A minibinder against ribosome-binding factor A

Our starting design is an 80-residue minibinder that lays two helices against ribosome-binding factor A from Fervidobacterium nodosum.

The target sequence: MKQEYKLKMLESEIRKVLSEALMEMKDPNIDPMKSLITISRVEVSKDKRYADVYVSVLGDEAKRKDVVNYFEQKKGYFRTYVAKNIRMYTAPELRFKEDKGIEATVRIGQLLDSIKESQKGDDNK

The starting binder: SLSEGIAILERYIAGVKASIEEAKRVLAANPGSTDPKIIEVAELLPIVQENYKSYTQHLPFLKPVRPRRRRENGGNPDDD

Co-folded model of the target and the binder:
């Protein structure tokens, strides 16, 4: 209980610091896309050796893979930024992953529309 | 551009918020439903809520944050 709370606070702090790192990065290859990229959540291992960093991208699926690959190429920059901006003995190794939250958002909208259509059919009995 | 991206993000956030509100209403109106569509809405809702939260927390990082100048003169600066 208390250990889970400490991990959740660390995860939230890392997420904020990584978001700041992205916005401070100056790279023409990513600058136009920064508004479409979000660090959606961070999961830190119990031993704090690793952090799974989920990256969400508004846009087509091909861009999502490219953005995650870009973050992996830049993970040294991100890890160094974490080490400089969070008090901890050793910054975790970062593992960037694609977050599928946008796909879930699209799917739930489709389901809600479908449910409305079914209810209209019922009303017309 | 960054301003276009912010507009896209704001539109996305509003649409997701509307979907969350509708999903909650549908689930509240259909407790214990066996309809596969409603079951799937219940399964997706927490994922969608986390996505919404992450984008609303991210939006302040995107907007150009200029400290407000003190408005001691009570208005717009004179035009050049």

At one end of the interface, binder residues including V26, V41, L44 and V48 cover a target helix that presents A104, I108, L111 and L112, and binder E40 forms a salt bridge with target R107. Toward the other end, binder Y55 and H58 meet the target's strands around I37, T38 and S56, while binder I8 rests on target L36.

Every structure and outcome here is computed rather than measured, with effects on binding read from models of the complex. Each candidate is made from the best design so far, which we call the parent sequence, and is compared with it.

1. We begin with L to G at position 44, in the second helix, where the leucine lies against target R107 and I108. Predicted affinity is essentially unchanged, and we keep the parent sequence. The glycine only grazes I108, and binder V48 shifts from target A104 to T105. This leucine apparently contributes less than its location suggests.

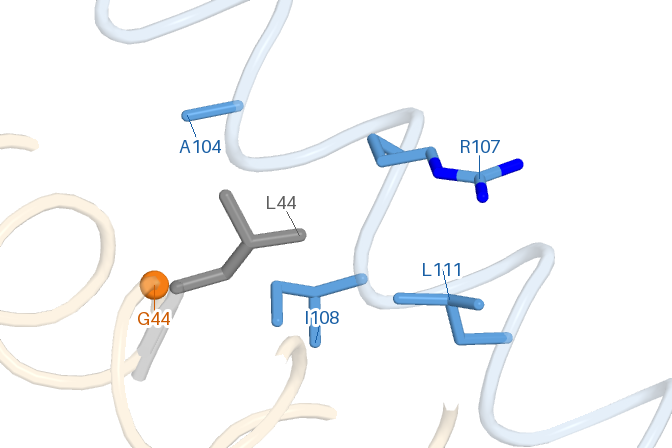
L to G at position 44 near target A104, R107, I108 and L111, with the old side chain gray, the new residue orange and target residues blue. In every panel, a dashed line is a polar contact in that particular model; the text follows the consensus of the predictions, so the two can differ.

2. Next comes G to N at position 5, in the first helix, where the glycine just brushes target S35 and L36. The result is a predicted gain, and N5 enters the parent sequence. The asparagine hydrogen-bonds to S35 and rests against L36, while binder H58 adds a hydrogen bond to the S35 backbone. A small polar side chain probably helps by reaching a partner that glycine cannot.

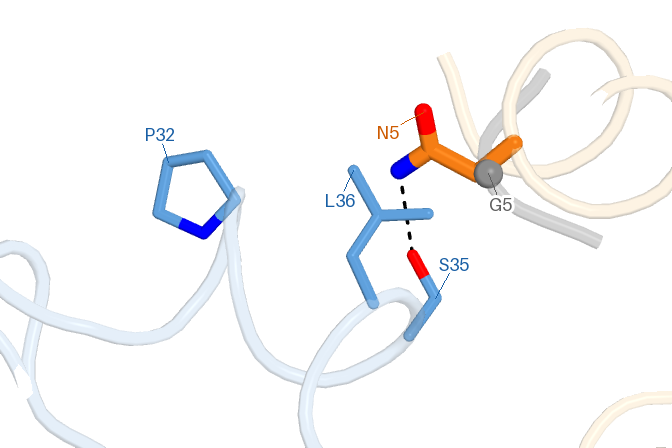
G to N at position 5, with target P32, S35 and L36.

3. This candidate combines L to F at position 9, Y to Q at position 12 and Y to F at position 55. All three original residues touch target L58. Y12 also contacts target I102 and hydrogen-bonds to T105, while Y55 lies on target T38 and hydrogen-bonds to S56. Predicted affinity falls sharply, so the mutations are dropped. The binder shifts, leaving F9 with only glancing contact, Q12 with nothing steady and F55 against target I102. Losing both tyrosine hydroxyls may matter, but we cannot separate the three changes.

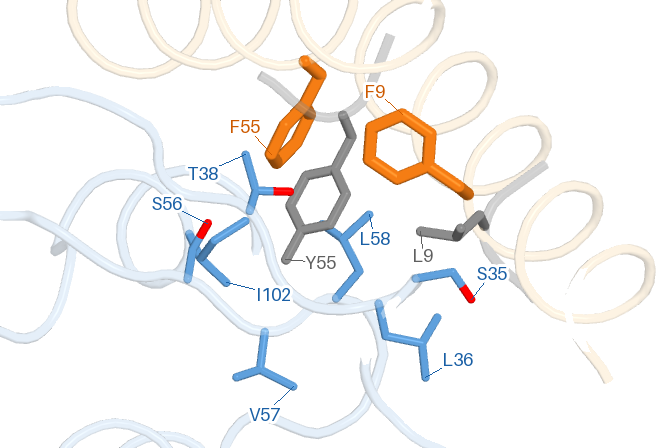
Y to F at position 55 and L to F at position 9, with target residues including T38, S56, L58 and I102.

4. Now take A to R at position 23, E to D at position 40 and N to Y at position 51. A23 touches target L112, E40 meets target R107 and L111, and N51 sits against target G101. We see a large predicted loss, and the parent sequence stands. The binder can no longer be placed reliably, so there are no new contacts to read. Crowding by the bulkier arginine or tyrosine is one possible cause.

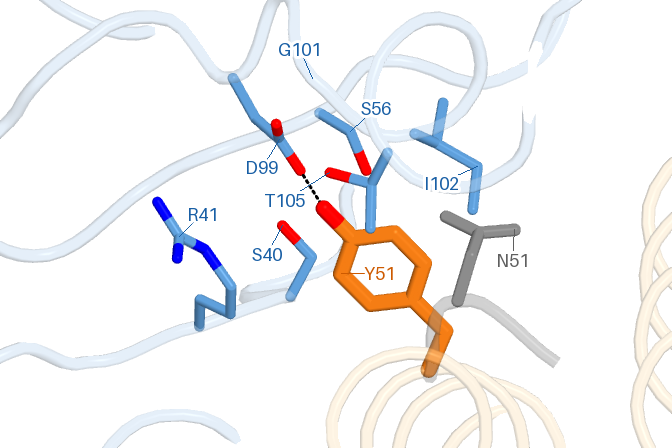
N to Y at position 51, with target residues including D99, G101, I102 and T105.

5. Here we have E to W at position 50, S to N at position 54 and Y to A at position 55. E50 has no stable partner, S54 touches target S40, and Y55 spans target T38, S56 and L58. Predicted affinity falls, and nothing is carried forward. None of the new residues holds a steady contact, and binder Y12 loses target I102 and T105. The space vacated by the tyrosine plausibly contributes, though that mutation is not tested alone.

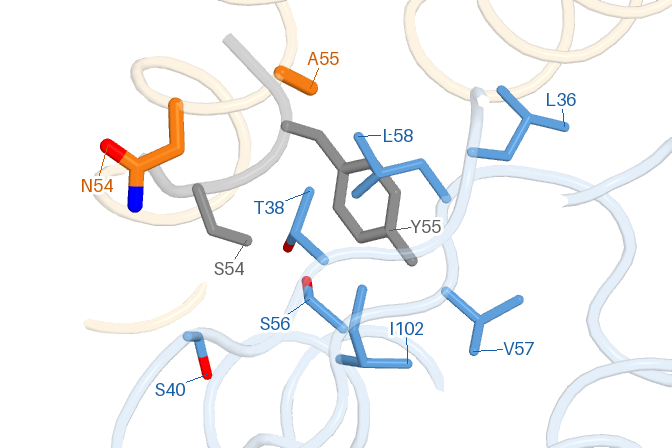
Y to A at position 55 and S to N at position 54, with target residues including T38, S40, S56 and L58.

6. The next candidate pairs E to M at position 50 with Y to K at position 55. Again, the glutamate is free of steady contact, and the tyrosine hydrogen-bonds to target S56 beside T38 and L58. Predicted affinity rises, and both mutations join the parent sequence. M50 stays unengaged, while K55 keeps the S56 bond and lies along target T38 and I102. Binder N51 gains hydrogen bonds to target T105 and the G101 backbone, as binder Y12 lets go of I102 and T105. Lysine's flexible carbon chain and polar tip may suit this mixed surface, although removing the glutamate could also help.

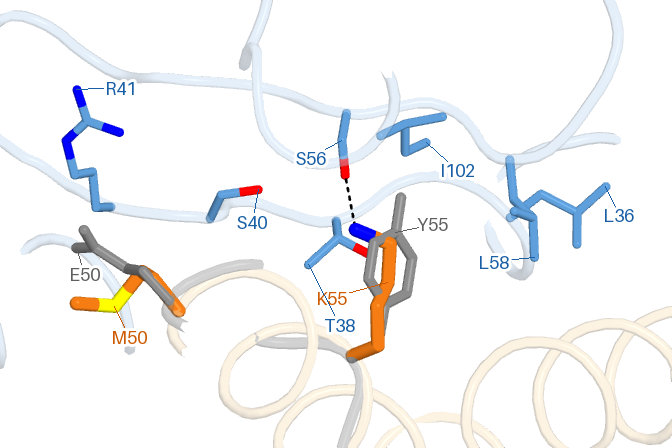
Y to K at position 55 and E to M at position 50, with target residues including T38, R41, S56 and I102.

7. Consider S to D at position 19, where the binder's serine skims target I108 and L112. Predicted affinity holds level, so the serine stays. The aspartate makes only faint contact with target T105, G109 and L112, probably too little for its charge to matter.

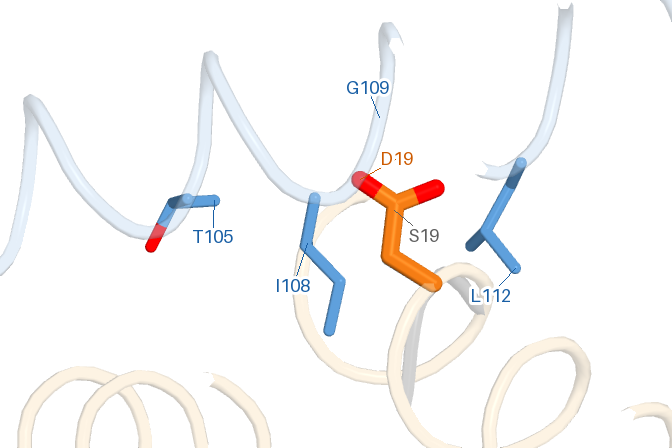
S to D at position 19, with target T105, I108, G109 and L112.

8. We turn to P to A at position 60, a second-helix site with no lasting target contact. This brings a predicted gain, and A60 is carried forward. The alanine has no steady partner either, though distant binder I38 settles against target I115. The contacts do not readily explain the result. Proline lacks the backbone hydrogen that helical bonding needs, so alanine may steady the helix.

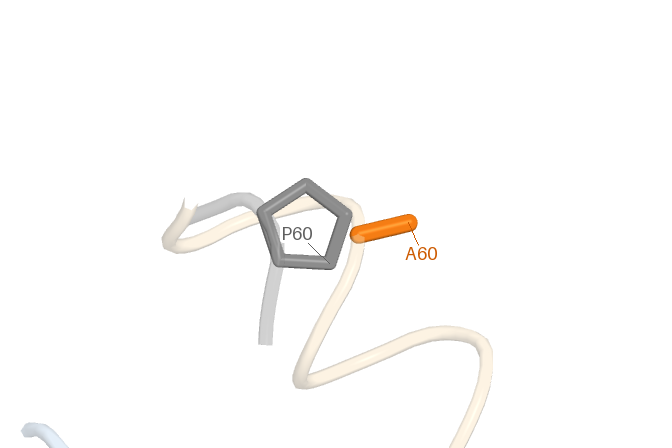
P to A at position 60, with no target residue near enough to draw.

9. This candidate carries K to D at position 37 and L to M at position 62. K37 lies against target L111 and I115 and hydrogen-bonds to S114, while L62 touches target S35. There is little predicted change, and neither mutation is kept. D37 retains L111 and I115 without the hydrogen bond, M62 still meets S35, and binder H58 trades its bond to the target I37 backbone for one to T38. The S114 bond looks dispensable, unless the changes offset each other.

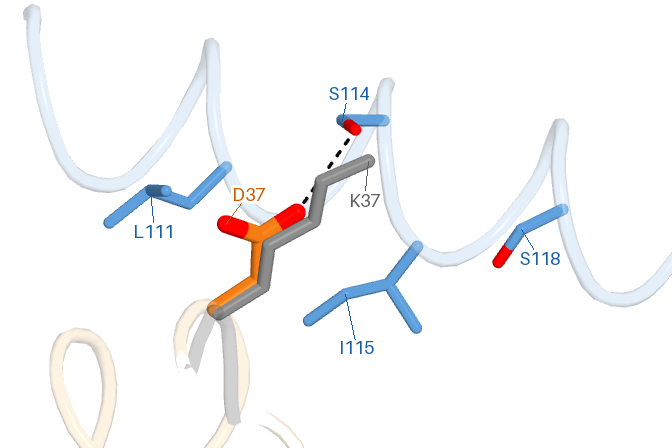
K to D at position 37, with target L111, S114, I115 and S118.

10. Now we try K to Q at position 24, where the lysine makes no consistent target contact. Predicted affinity stays about the same, as the glutamine also finds no partner. The site presumably lies outside the interface, and the parent sequence is retained.

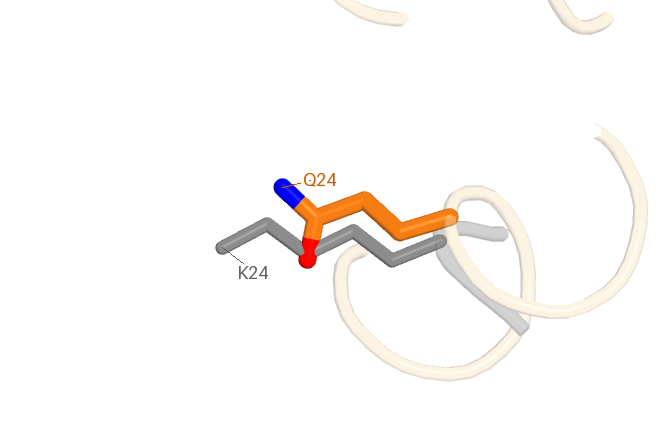
K to Q at position 24, with no target residue within drawing range.

11. Here S to D at position 19 returns, alongside E to T at position 22 and K to H at position 55. The serine brushes target I108 and L112, E22 rests on that same L112, and K55 contacts target T38, L58 and I102 while bonding to S56. The outcome is a predicted loss, and we set the candidate aside. D19 and T22 both touch L112. H55 keeps the S56 bond but loses I102, and binder N51 loses its bonds to target G101 and T105. Since D19 alone is neutral, suspicion falls on the other mutations, perhaps on histidine's shorter reach.

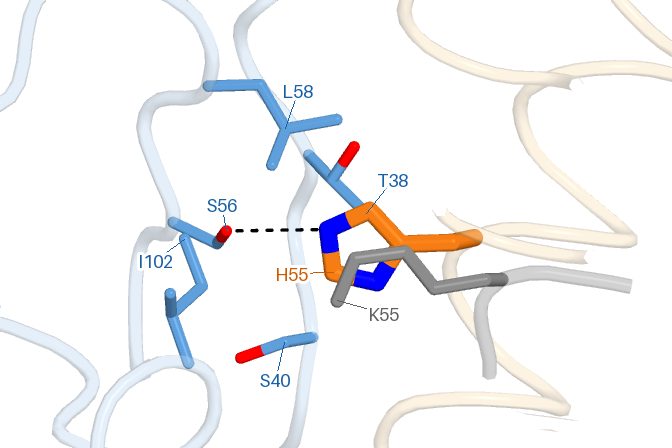
K to H at position 55, with target T38, S40, S56, L58 and I102.

12. We revisit S to D at position 19 by itself, now with A60 in place and the serine still at the fringe of target I108 and L112. Predicted affinity hardly moves, and the parent sequence stands. The aspartate again only skims the target helix, and although binder E40 adds packing against target R107, position 19 still appears peripheral.

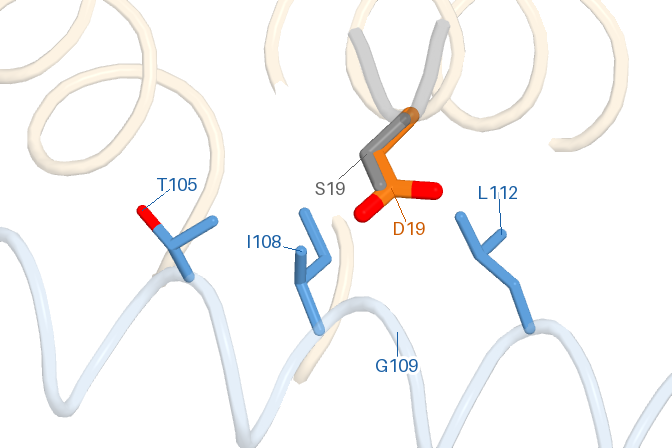
S to D at position 19, beside target T105, I108, G109 and L112.

13. Next are E to Y at position 22, M to R at position 50 and P to A at position 67. E22 contacts target L112, M50 grazes target R41, and P67 has no steady partner. Predicted affinity rises, making this the parent sequence. Y22 lies on L112, and binder E40 and L45 gain packing against target R107 and I108, respectively. The gain comes despite like charges meeting, with binder R50 near target R41 and binder R69 near target K34. An aromatic ring may cover leucine better, and removing proline may help the helix, but neither effect is isolated.

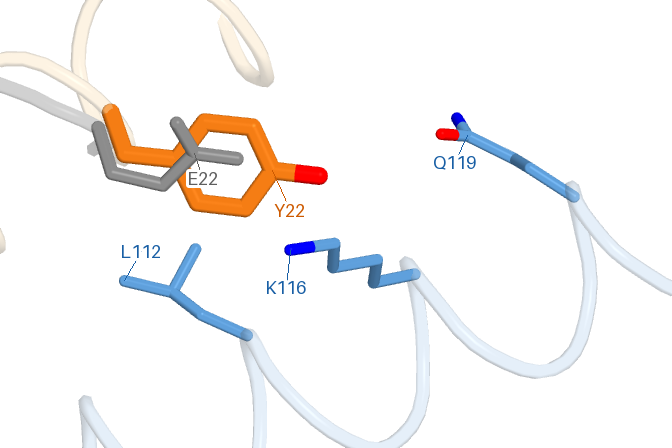
E to Y at position 22, with target L112, K116 and Q119.

14. This candidate has V to S at position 26 and L to N at position 62. The valine sits against target L112, and the leucine against target M23 and S35. A predicted loss follows, so both original residues stay. S26 and N62 each make only marginal contact with those sites. Polar side chains probably cover the target's leucine and methionine poorly, though we cannot say which mutation costs more.

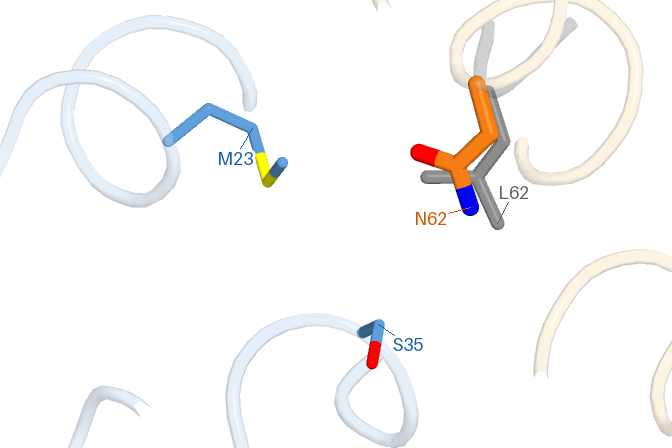
L to N at position 62, with target M23 and S35.

15. Now consider H to L at position 58. This binder histidine hydrogen-bonds to the backbone of target S35 and I37 and leans on T38. Predicted affinity falls steeply, and we keep the histidine. The leucine scarcely reaches those residues, binder S54 loses target S40, and binder K55 loses target T38 and I102. Leucine's side chain cannot hydrogen-bond, which suggests that histidine's polar ring anchors this whole stretch.

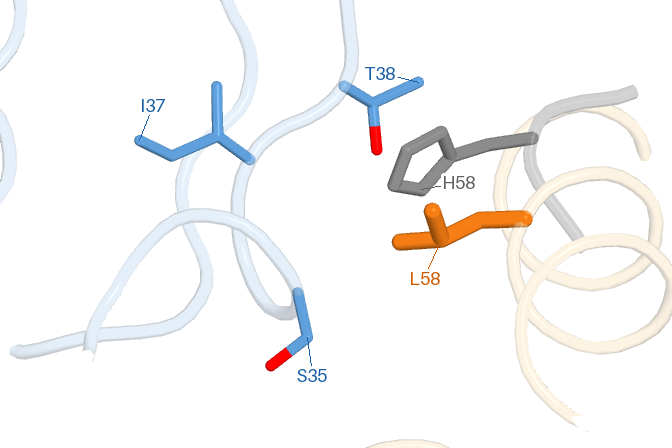
H to L at position 58, with target S35, I37 and T38.

16. We move to E to R at position 40, where the glutamate forms the salt bridge with target R107 and touches L111. Predicted affinity is about even, and the parent sequence is unchanged. R40 keeps L111 but puts a positive charge beside R107, while binder R69 is no longer close to target K34. The salt bridge seems to add little, or its loss is offset.

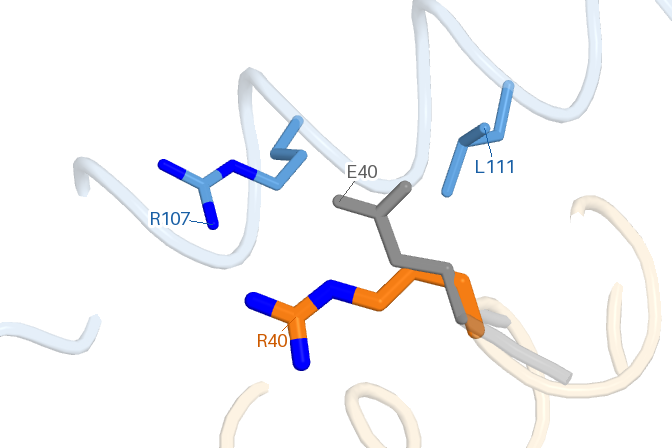
E to R at position 40, with target R107 and L111.

The best design overall is candidate 13: SLSENIAILERYIAGVKASIEYAKRVLAANPGSTDPKIIEVAELLPIVQRNYKSKTQHLAFLKPVRARRRRENGGNPDDD

It carries N5, Y22, R50, K55, A60 and A67, and it shows a large predicted gain over the start, with a confidently modelled interface.

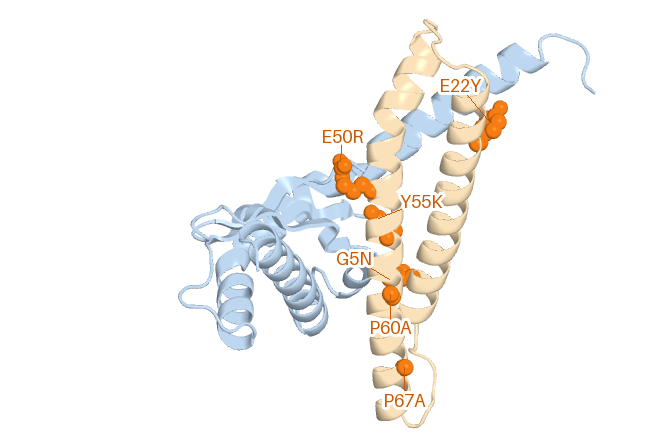
The whole final complex, with the target pale blue, the binder pale orange and side chains that differ from the start as orange spheres.

So what does this target want? Around target S35 to T38, the predictions favor hydrogen-bonding side chains, with the clearest evidence for histidine at binder position 58 and asparagine at position 5. At binder position 55, they favor a long side chain with a polar tip, lysine or tyrosine, reaching target S56. That evidence comes from combined mutations, and the S56 bond alone does not guarantee a good result.

Along the target helix from A104 to I115, the favored design offers largely nonpolar cover from binder Y22, V26, V41 and V48, with N51 bonding to target T105. At the far end, binder L62 covers target M23, and alanine is preferred to proline at binder position 60. The charged contacts at binder positions 37 and 40 appear negotiable. Above all, the predictions argue against giving up histidine's hydrogen bonds at position 58. More tentatively, they discourage alanine or phenylalanine at 55, polar replacements at 26 and 62, and added bulk at 23 and 51.